Scientist: How does an antibody grip a site that mixes exposed hydrophobic side chains, acidic groups and a glycine-rich tail offering mostly backbone? The target is the molybdopterin synthase sulfur carrier subunit from Hyphomicrobiales.

Its sequence is: MKIIFFAKIREIIGKEEENIAFPENVRTVNDMLSFLKEYNKIYYNVFENYDFLIACDEELVDMDYNISKTKEIAIFPPVTGG

The starting Fv is: VH: QVQLQQSGPGLVKPSGTLSLTCAVSGASVDDDAFYSWVRQSPGRGLEWIGGIYGTKFTSYSPSLKSRVTMSVDQPKNQFSLHLTSVTAADTAVYYCARFPEDSAYWGQGTLVTVSS VL: DIQLTQSPSSLSVSVGDRVTITCRASQAIRNTFAWYQQKPGKAPKLLLYAASNLQSGVPSRFSGSGSGTDFTLTISSLQPEDFATYYCQHLYFKIFFGGGTKVEIK

Here is the predicted structure of the unmutated complex.
């Protein structure tokens, strides 16, 4: 799974992208976020303390979206409303 | 200074395609903002149609998703709306908008009437 | 999907009145939440973002509060230029607007 970070999220994480292999029990965006929080303390800090939006294969999605066939995920800061 | 300038026809025949373009100045359409179309029927509230982030990350209103396409012309710094199979219910003022993190910018609005 | 319900749908008020407008989300949401003012024939104008942050150039008589499902816009002392329609907005992966609150002269 390729993950791309944008704007303030990219700056905090310190890289533009990462490749992570998720276990089979990571099926939704929520599952992925929970996994990432335990994978790395920088990810824990970002996903606990900052608001963000998620796109899967160029489509903006909610937290229960199924990612089992997703090839690319983008994570970026909220816009107006945020 | 960021400005959004709308263009496109204000009259569309039933079953036709509504097409509008928003020219952006003072910001780049590939920046960290959500570029959206919003409409407002006469005497009604605001209805979000769809948006694009980063020239390619899209989200559309579920009620319109089957009829809506948005696109970015990055060389011209413009983004566009296409709404197919229009009916009288699509008569509205259409706004383009740019939503960065801590602000909002709106086009001037275009009244589009769906009529024979 | 999230629904935003604004209350009241309209208000008749006088200059100097304290105005309170509420917006209720159909489920708990983050503070990715904004308030807009719209006058006839004009595009909406952003007043507050992130529920309570005042936009640059907006008078301090406007304030916002709330979290979870209940959000409030307050005008502490209504001025003549404040007669308008007010909308709440939430953005997550889609944008949702409230139905609007028309504030008009008594």
């Amino acid at each position: 799974m390729k993950i791309i970070f944008f704007a303030k999220i990219r700056e905090i994480i310190g890289k533009e992208e990462e490749n992570i292999a998720f276990p089979e029990n990571v099926r939704t965006v929520n599952d992925m976020l929970s996994f990432l929080k335990e994978y790395n303390k920088i990810y824990y800090n970002v996903f606990e303390n900052y608001d963000f939006l998620i796109a899967c294969d160029e489509e903006l999605v909610d937290m229960d979206y199924n990612i089992s066939k997703t090839k690319e995920i983008a994570i970026f800061p909220p816009v107006t409303g945020g | 200074q960021v400005q959004l300038q709308q263009s496109g026809p204000g009259l569309v025949k039933p079953s036709g395609t509504l097409s509008l373009t928003c020219a952006v100045s003072g910001a780049s359409v590939d920046d960290d903002a959500f570029y959206s179309w919003v409409r407002q029927s006469p005497g009604r509230g605001l209805e979000w149609i769809g948006g694009i982030y980063g020239t390619k990350f899209t989200s559309y209103s579920p009620s319109l998703k089957s009829r809506v396409t948005m696109s970015v012309d990055q060389p011209k710094n413009q983004f566009s709306l296409h709404l197919t199979s229009v009916t009288a219910a699509d008569t509205a003022v259409y706004y383009c908008a740019r939503f960065p993190e801590d602000s909002a910018y709106w086009g001037q609005g275009t009244l589009v009437t769906v009529s024979s | 999907d999230i629904q935003l319900t604004q209350s009241p749908s309209s208000l008749s008020v006088s200059v100097g009145d304290r105005v309170t407008i509420t917006c209720r989300a159909s489920q708990a949401i983050r503070n990715t939440f904004a308030w807009y003012q719209q006058k006839p024939g004009k595009a909406p104008k952003l007043l507050l973002y992130a529920a309570s942050n005042l936009q640059s150039g907006v008078p301090s008589r406007f304030s916002g509060s709330g979290s979870g499902t209940d959000f409030t816009l307050t005008i502490s002392s209504l001025q003549p230029e404040d007669f308008a329609t007010y909308y709440c907005q939430h953005l997550y992966f889609k944008i949702f607007f409230g139905g609007g609150t028309k504030v008009e002269i008594k």

Colleague: All structures and binding outcomes here are computed predictions, not measurements. H: and L: mark the antibody's heavy and light chains, each numbered sequentially, and unprefixed residues are the target's. Each trial modifies the reference, the best design so far, and is compared with it.

Scientist: What does H:p.Gly54Phe do in CDR-H2?

Colleague: The glycine has no stable target contact. The change is expected to enhance affinity greatly and enters the reference. The new ring meets Phe6 and Phe76, probably covering exposed hydrophobic surface. The pose also shifts: H:Tyr53 gains Leu53, Leu60 and a hydrogen bond to the Val79 backbone, while H:Phe34 loses its packing and H:Lys56 its salt bridge.

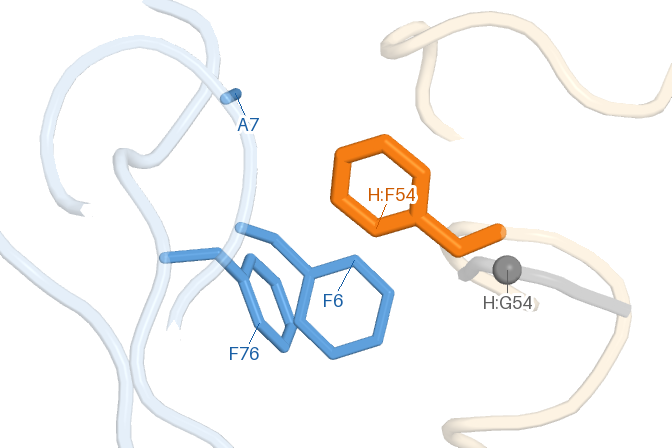
H:p.Gly54Phe is shown with the old residue gray, the new one orange, and target Phe6, Ala7 and Phe76 blue. These views use one predicted model apiece and draw its polar contacts as dashes; the description keeps to bonds found in a majority of the models.

Scientist: And H:p.Phe57Ile, in the same loop?

Colleague: H:Phe57 lies against Phe6, Ala55, Glu58, Ala74 and Phe76. The calculation strongly disfavors the change. Isoleucine reaches Leu60 but gives up Phe6 and Ala74, suggesting that it takes a broad ring to span these strands.

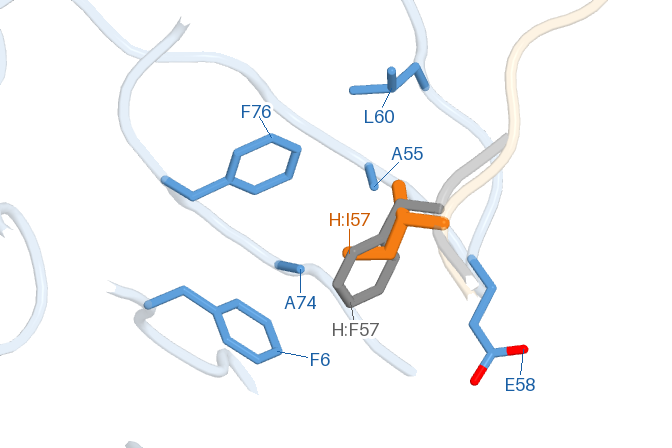
H:p.Phe57Ile appears with target Phe6, Ala55, Glu58, Leu60, Ala74 and Phe76.

Scientist: What about H:p.Phe34Pro + H:p.Phe54Ile + L:p.Leu91Met?

Colleague: H:Phe34 in CDR-H1 grazes Val79, H:Phe54 covers Phe6 and Phe76, and L:Leu91 in CDR-L3 rests on Val79. The predicted effect is strongly negative. Proline meets Val79, isoleucine keeps both aromatic partners and methionine moves to Thr80, while H:Tyr53 loses its hydrogen bond. That loss or the missing rings may matter, but no single change can be blamed.

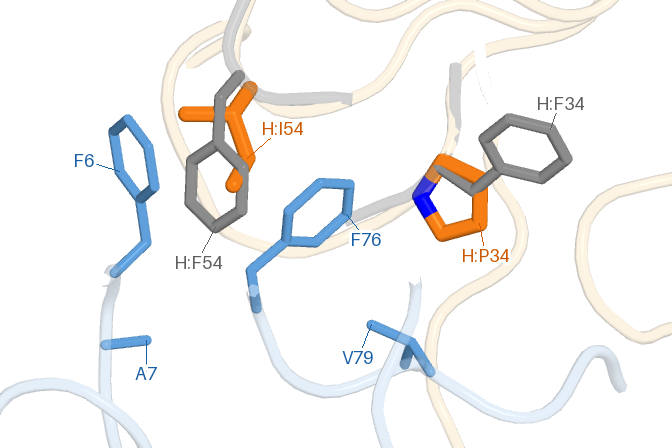
H:p.Phe54Ile + H:p.Phe34Pro appear with target Phe6, Ala7, Phe76 and Val79.

Scientist: How does L:p.Phe93His fare?

Colleague: This CDR-L3 ring touches Leu53, Leu60, Val61 and Asp62. Predicted affinity is about unchanged, so the reference stays. Histidine retains the hydrophobic partners and hydrogen-bonds to Asp62, apparently an even trade where nonpolar surface borders an acid.

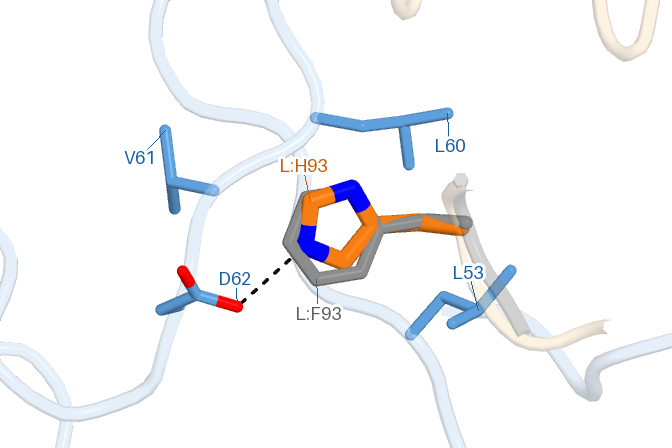
L:p.Phe93His is drawn beside target Leu53, Leu60, Val61 and Asp62.

Scientist: What comes of H:p.Lys56Arg + L:p.Leu91Ile?

Colleague: The CDR-H2 lysine leans on Glu58, and the leucine on Val79. The pair is favored by the calculation and carried forward. Arginine forms salt bridges with Glu58 and Glu72, plausibly because its broad guanidinium group can span both acids. Isoleucine keeps Val79 and adds Thr80, so either change could contribute.

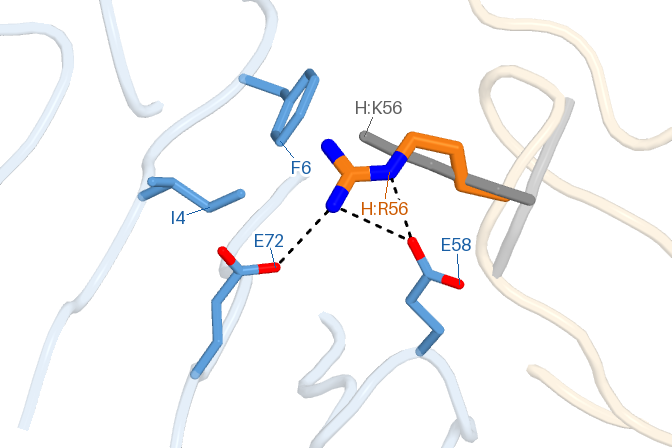
H:p.Lys56Arg appears with target Ile4, Phe6, Glu58 and Glu72.

Scientist: And H:p.Asp32Glu + L:p.Tyr92Glu?

Colleague: H:Asp32 in CDR-H1 only brushes Val79. L:Tyr92 in CDR-L3 contacts Leu53 and Pro78 and hydrogen-bonds to the Phe52 backbone. The predicted effect is neutral, and neither is kept. L:Glu92 scarcely reaches Leu53, but H:Glu32 gains Ala7 and H:Phe57 gains Leu60, perhaps compensating.

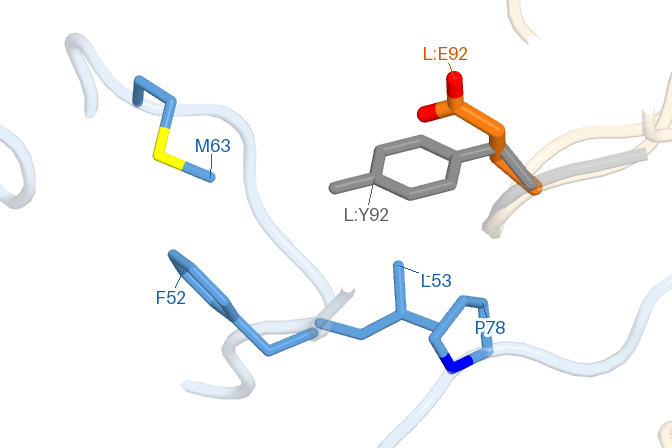
L:p.Tyr92Glu is shown near target Phe52, Leu53, Met63 and Pro78.

Scientist: What happens with H:p.Thr58Phe + L:p.Phe93Val?

Colleague: H:Thr58 in CDR-H2 pairs backbone to backbone with Glu58 and Leu60, while L:Phe93 covers Leu53, Leu60, Val61 and Asp62. These changes are expected to reduce affinity sharply. The backbone bonds survive, but valine misses Leu53 and Asp62, and H:Arg56 no longer packs against Glu58. Both the shorter light-chain residue and the added bulk in CDR-H2 are possible causes.

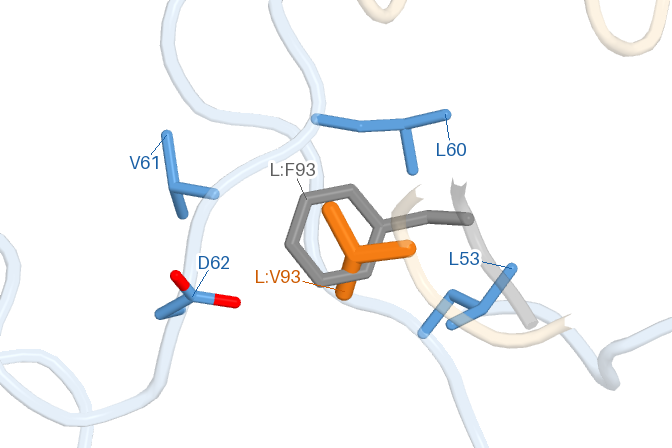
L:p.Phe93Val appears with target Leu53, Leu60, Val61 and Asp62.

Scientist: How about H:p.Arg56Phe + L:p.Arg30Thr?

Colleague: H:Arg56 forms salt bridges with Glu58 and Glu72, and L:Arg30 in CDR-L1 with Asp51. The pair is heavily disfavored by the calculation. No reliable binding arrangement emerges, so the new contacts are unknown. Removing both positive charges plausibly spoils the match to this acidic surface.

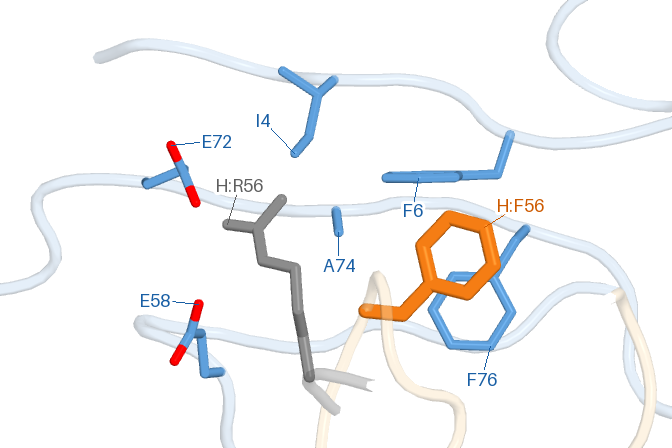
H:p.Arg56Phe is overlaid on the reference pose with target Ile4, Phe6, Glu58, Glu72, Ala74 and Phe76.

Scientist: What does H:p.Phe99Ile do in CDR-H3?

Colleague: The ring only skims Val79. Expected affinity stays about level, and phenylalanine remains. Isoleucine contacts Gly81 while L:Tyr92 loses Pro78, so this lightly engaged ring seems replaceable.

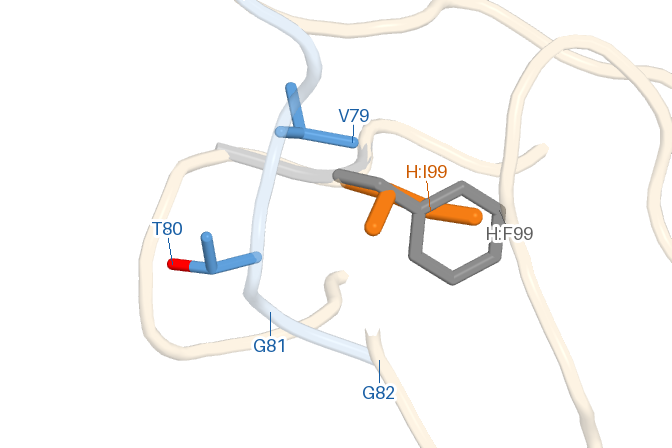
H:p.Phe99Ile is drawn with target Val79, Thr80, Gly81 and Gly82.

Scientist: And L:p.Arg30Leu?

Colleague: The arginine pairs with the charge of Asp51. The calculation has no clear preference, so the reference holds. Leucine rests against Asp51, and H:Ala104 and L:Tyr36 pick up Gly82. This salt bridge looks dispensable, which casts suspicion on H:p.Arg56Phe in the earlier pair, although threonine need not behave like leucine.

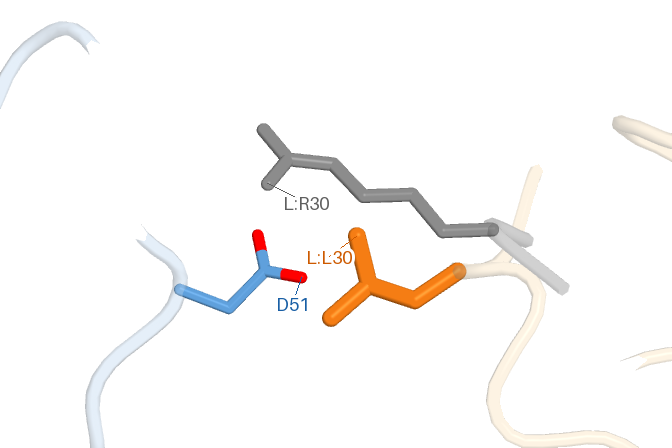
L:p.Arg30Leu is shown beside target Asp51.

Scientist: What follows from H:p.Thr58Asn + H:p.Phe99Trp?

Colleague: The threonine makes its backbone bonds to Glu58 and Leu60, and the phenylalanine grazes Val79. The predicted effect is negative. Asparagine preserves those bonds and tryptophan reaches Gly82, but H:Arg56 again loses its packing against Glu58. Threonine's branched side chain may help shape the loop, though neither of its replacements is tested alone.

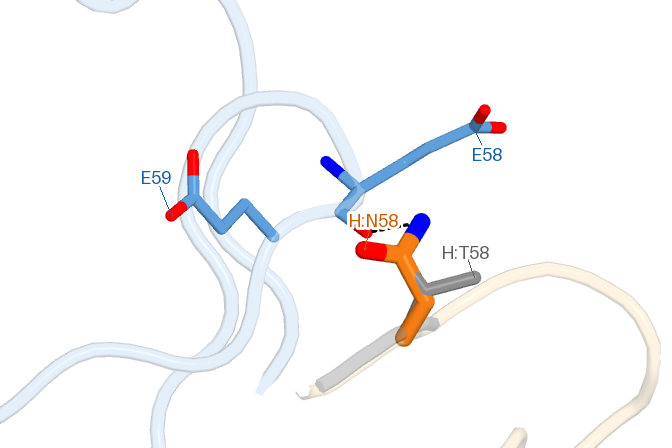
H:p.Thr58Asn appears with target Glu58 and Glu59.

Scientist: What about H:p.Glu101Lys + L:p.Phe93Leu?

Colleague: H:Glu101 in CDR-H3 lightly touches Val79, Thr80 and Gly81, and L:Phe93 spans Leu53, Leu60, Val61 and Asp62. The combination is expected to reduce affinity. Lysine merely brushes Thr80, and leucine keeps only Val61 and Asp62. Elsewhere, L:Tyr36 gains Gly82 and L:Tyr92 loses Pro78. Thinner hydrophobic packing may be responsible, but so may the charge reversal.

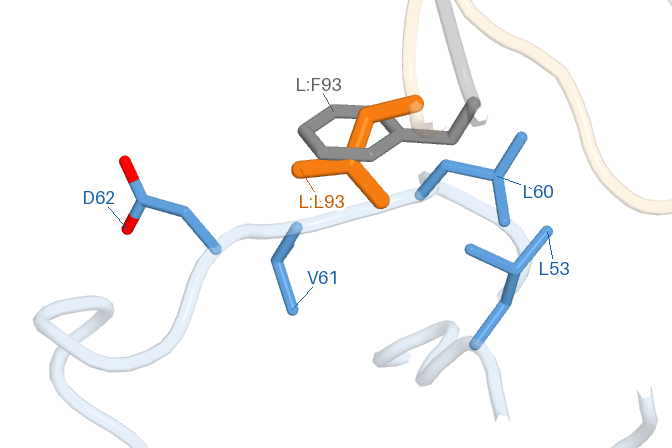
L:p.Phe93Leu is drawn with target Leu53, Leu60, Val61 and Asp62.

Scientist: And H:p.Tyr53Asn + L:p.Arg30Asn + L:p.Ala50Gln?

Colleague: H:Tyr53 in CDR-H2 nestles among Leu53, Leu60, Phe76 and Val79, hydrogen-bonding to the Val79 backbone. L:Arg30 pairs with Asp51, and L:Ala50 in CDR-L2 skims Gly81. Predicted affinity falls steeply, and the pose is too uncertain to assign contacts. Losing the well-embedded tyrosine is a likely cause, though this trial does not isolate it.

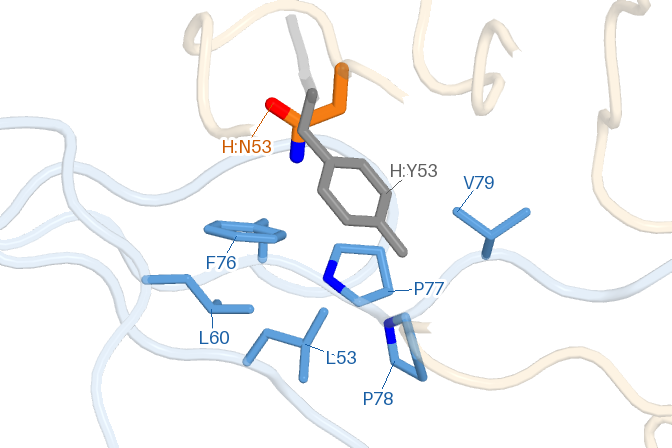
H:p.Tyr53Asn appears with target Leu53, Leu60, Phe76, Pro77, Pro78 and Val79.

Scientist: How does H:p.Glu101Asn + L:p.Thr32Asn + L:p.Tyr92Glu fare?

Colleague: H:Glu101 brushes Val79 through Gly81, and L:Thr32 in CDR-L1 rests on Thr80. L:Tyr92 contacts Leu53, Pro78 and the Phe52 backbone. The predicted effect is positive, and all three enter the reference. H:Asn101 hydrogen-bonds to the side chain and backbone of Thr80, L:Asn32 to the Val79 backbone, and the H:Asp102 backbone to that of Gly81. L:Glu92 hardly touches Leu53 and Pro78. Amides both donate and accept hydrogen bonds, which probably suits the exposed tail, but the credit belongs to the set.

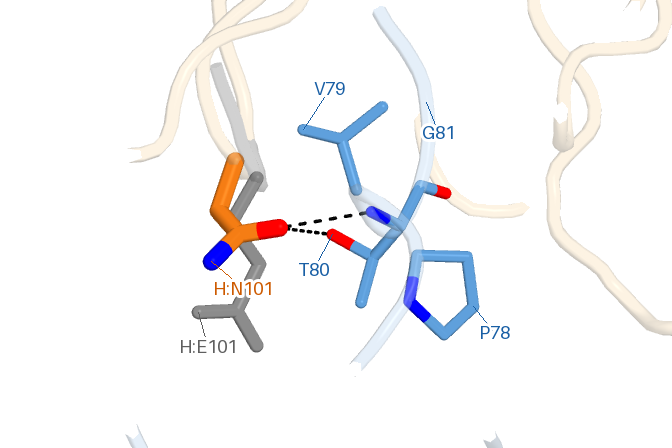
H:p.Glu101Asn is shown with target Pro78, Val79, Thr80 and Gly81.

Scientist: What does H:p.Ser103Gly + L:p.Phe93Lys do?

Colleague: The CDR-H3 serine grazes Gly81 and Gly82, while the ring still covers Leu53, Leu60, Val61 and Asp62. Predicted affinity is much the same, so neither is adopted. Glycine stays marginal, and lysine loses Leu53 but keeps Leu60 and Val61 and forms a salt bridge with Asp62. H:Phe57 loses Leu60, and H:Asp102 loses hydrogen bonds to the tail as H:Asn101 and L:Tyr49 gain contacts there. These exchanges appear to cancel.

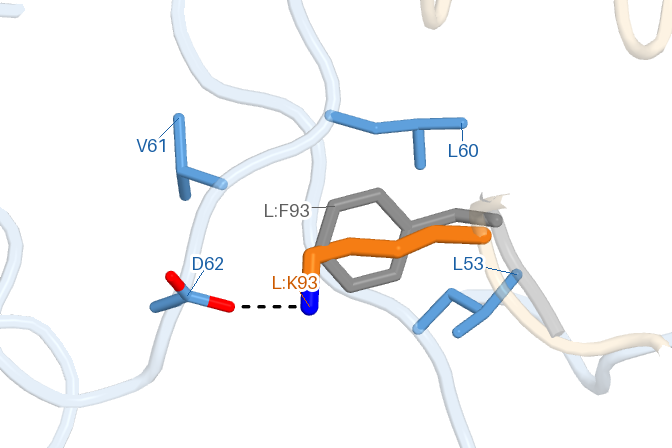
L:p.Phe93Lys appears beside target Leu53, Leu60, Val61 and Asp62.

Scientist: Which design is best overall?

Colleague: It carries H:p.Gly54Phe + H:p.Lys56Arg + H:p.Glu101Asn + L:p.Thr32Asn + L:p.Leu91Ile + L:p.Tyr92Glu. The calculation favors it greatly over the start and models its interface with confidence.

Its sequence is: VH: QVQLQQSGPGLVKPSGTLSLTCAVSGASVDDDAFYSWVRQSPGRGLEWIGGIYFTRFTSYSPSLKSRVTMSVDQPKNQFSLHLTSVTAADTAVYYCARFPNDSAYWGQGTLVTVSS VL: DIQLTQSPSSLSVSVGDRVTITCRASQAIRNNFAWYQQKPGKAPKLLLYAASNLQSGVPSRFSGSGSGTDFTLTISSLQPEDFATYYCQHIEFKIFFGGGTKVEIK

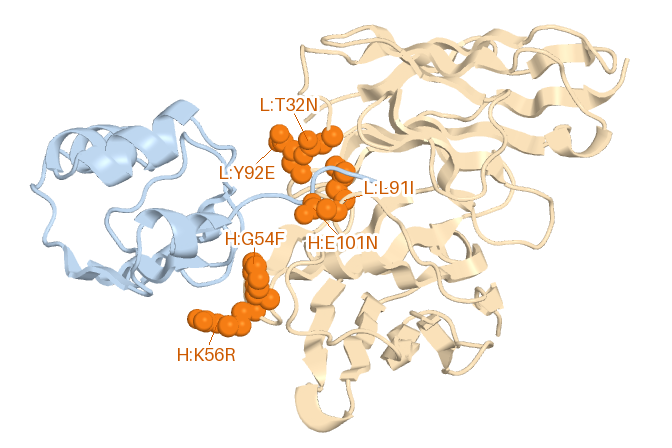
The final complex shows the target in pale blue, the binder in pale orange and the side chains that differ from the start as orange spheres.

Scientist: So what does this target want from a binder?

Colleague: The predictions favor an aromatic CDR-H2, with H:Tyr53, H:Phe54 and H:Phe57 covering the hydrophobic face around Phe76. Single changes support the two phenylalanines directly. Evidence from combined changes favors H:Arg56 between Glu58 and Glu72, H:Thr58 at the backbone pairing, aliphatic L:Ile91 on Val79, and the amides H:Asn101 and L:Asn32 along the tail.

The L:Phe93 position seems to accept histidine or lysine, which still reach both Leu60 and Asp62, while designs with valine or leucine there are disfavored. L:Arg30 appears to tolerate leucine, and H:Phe99 isoleucine. The predictions argue against shrinking the CDR-H2 rings or removing both acid-facing arginines together.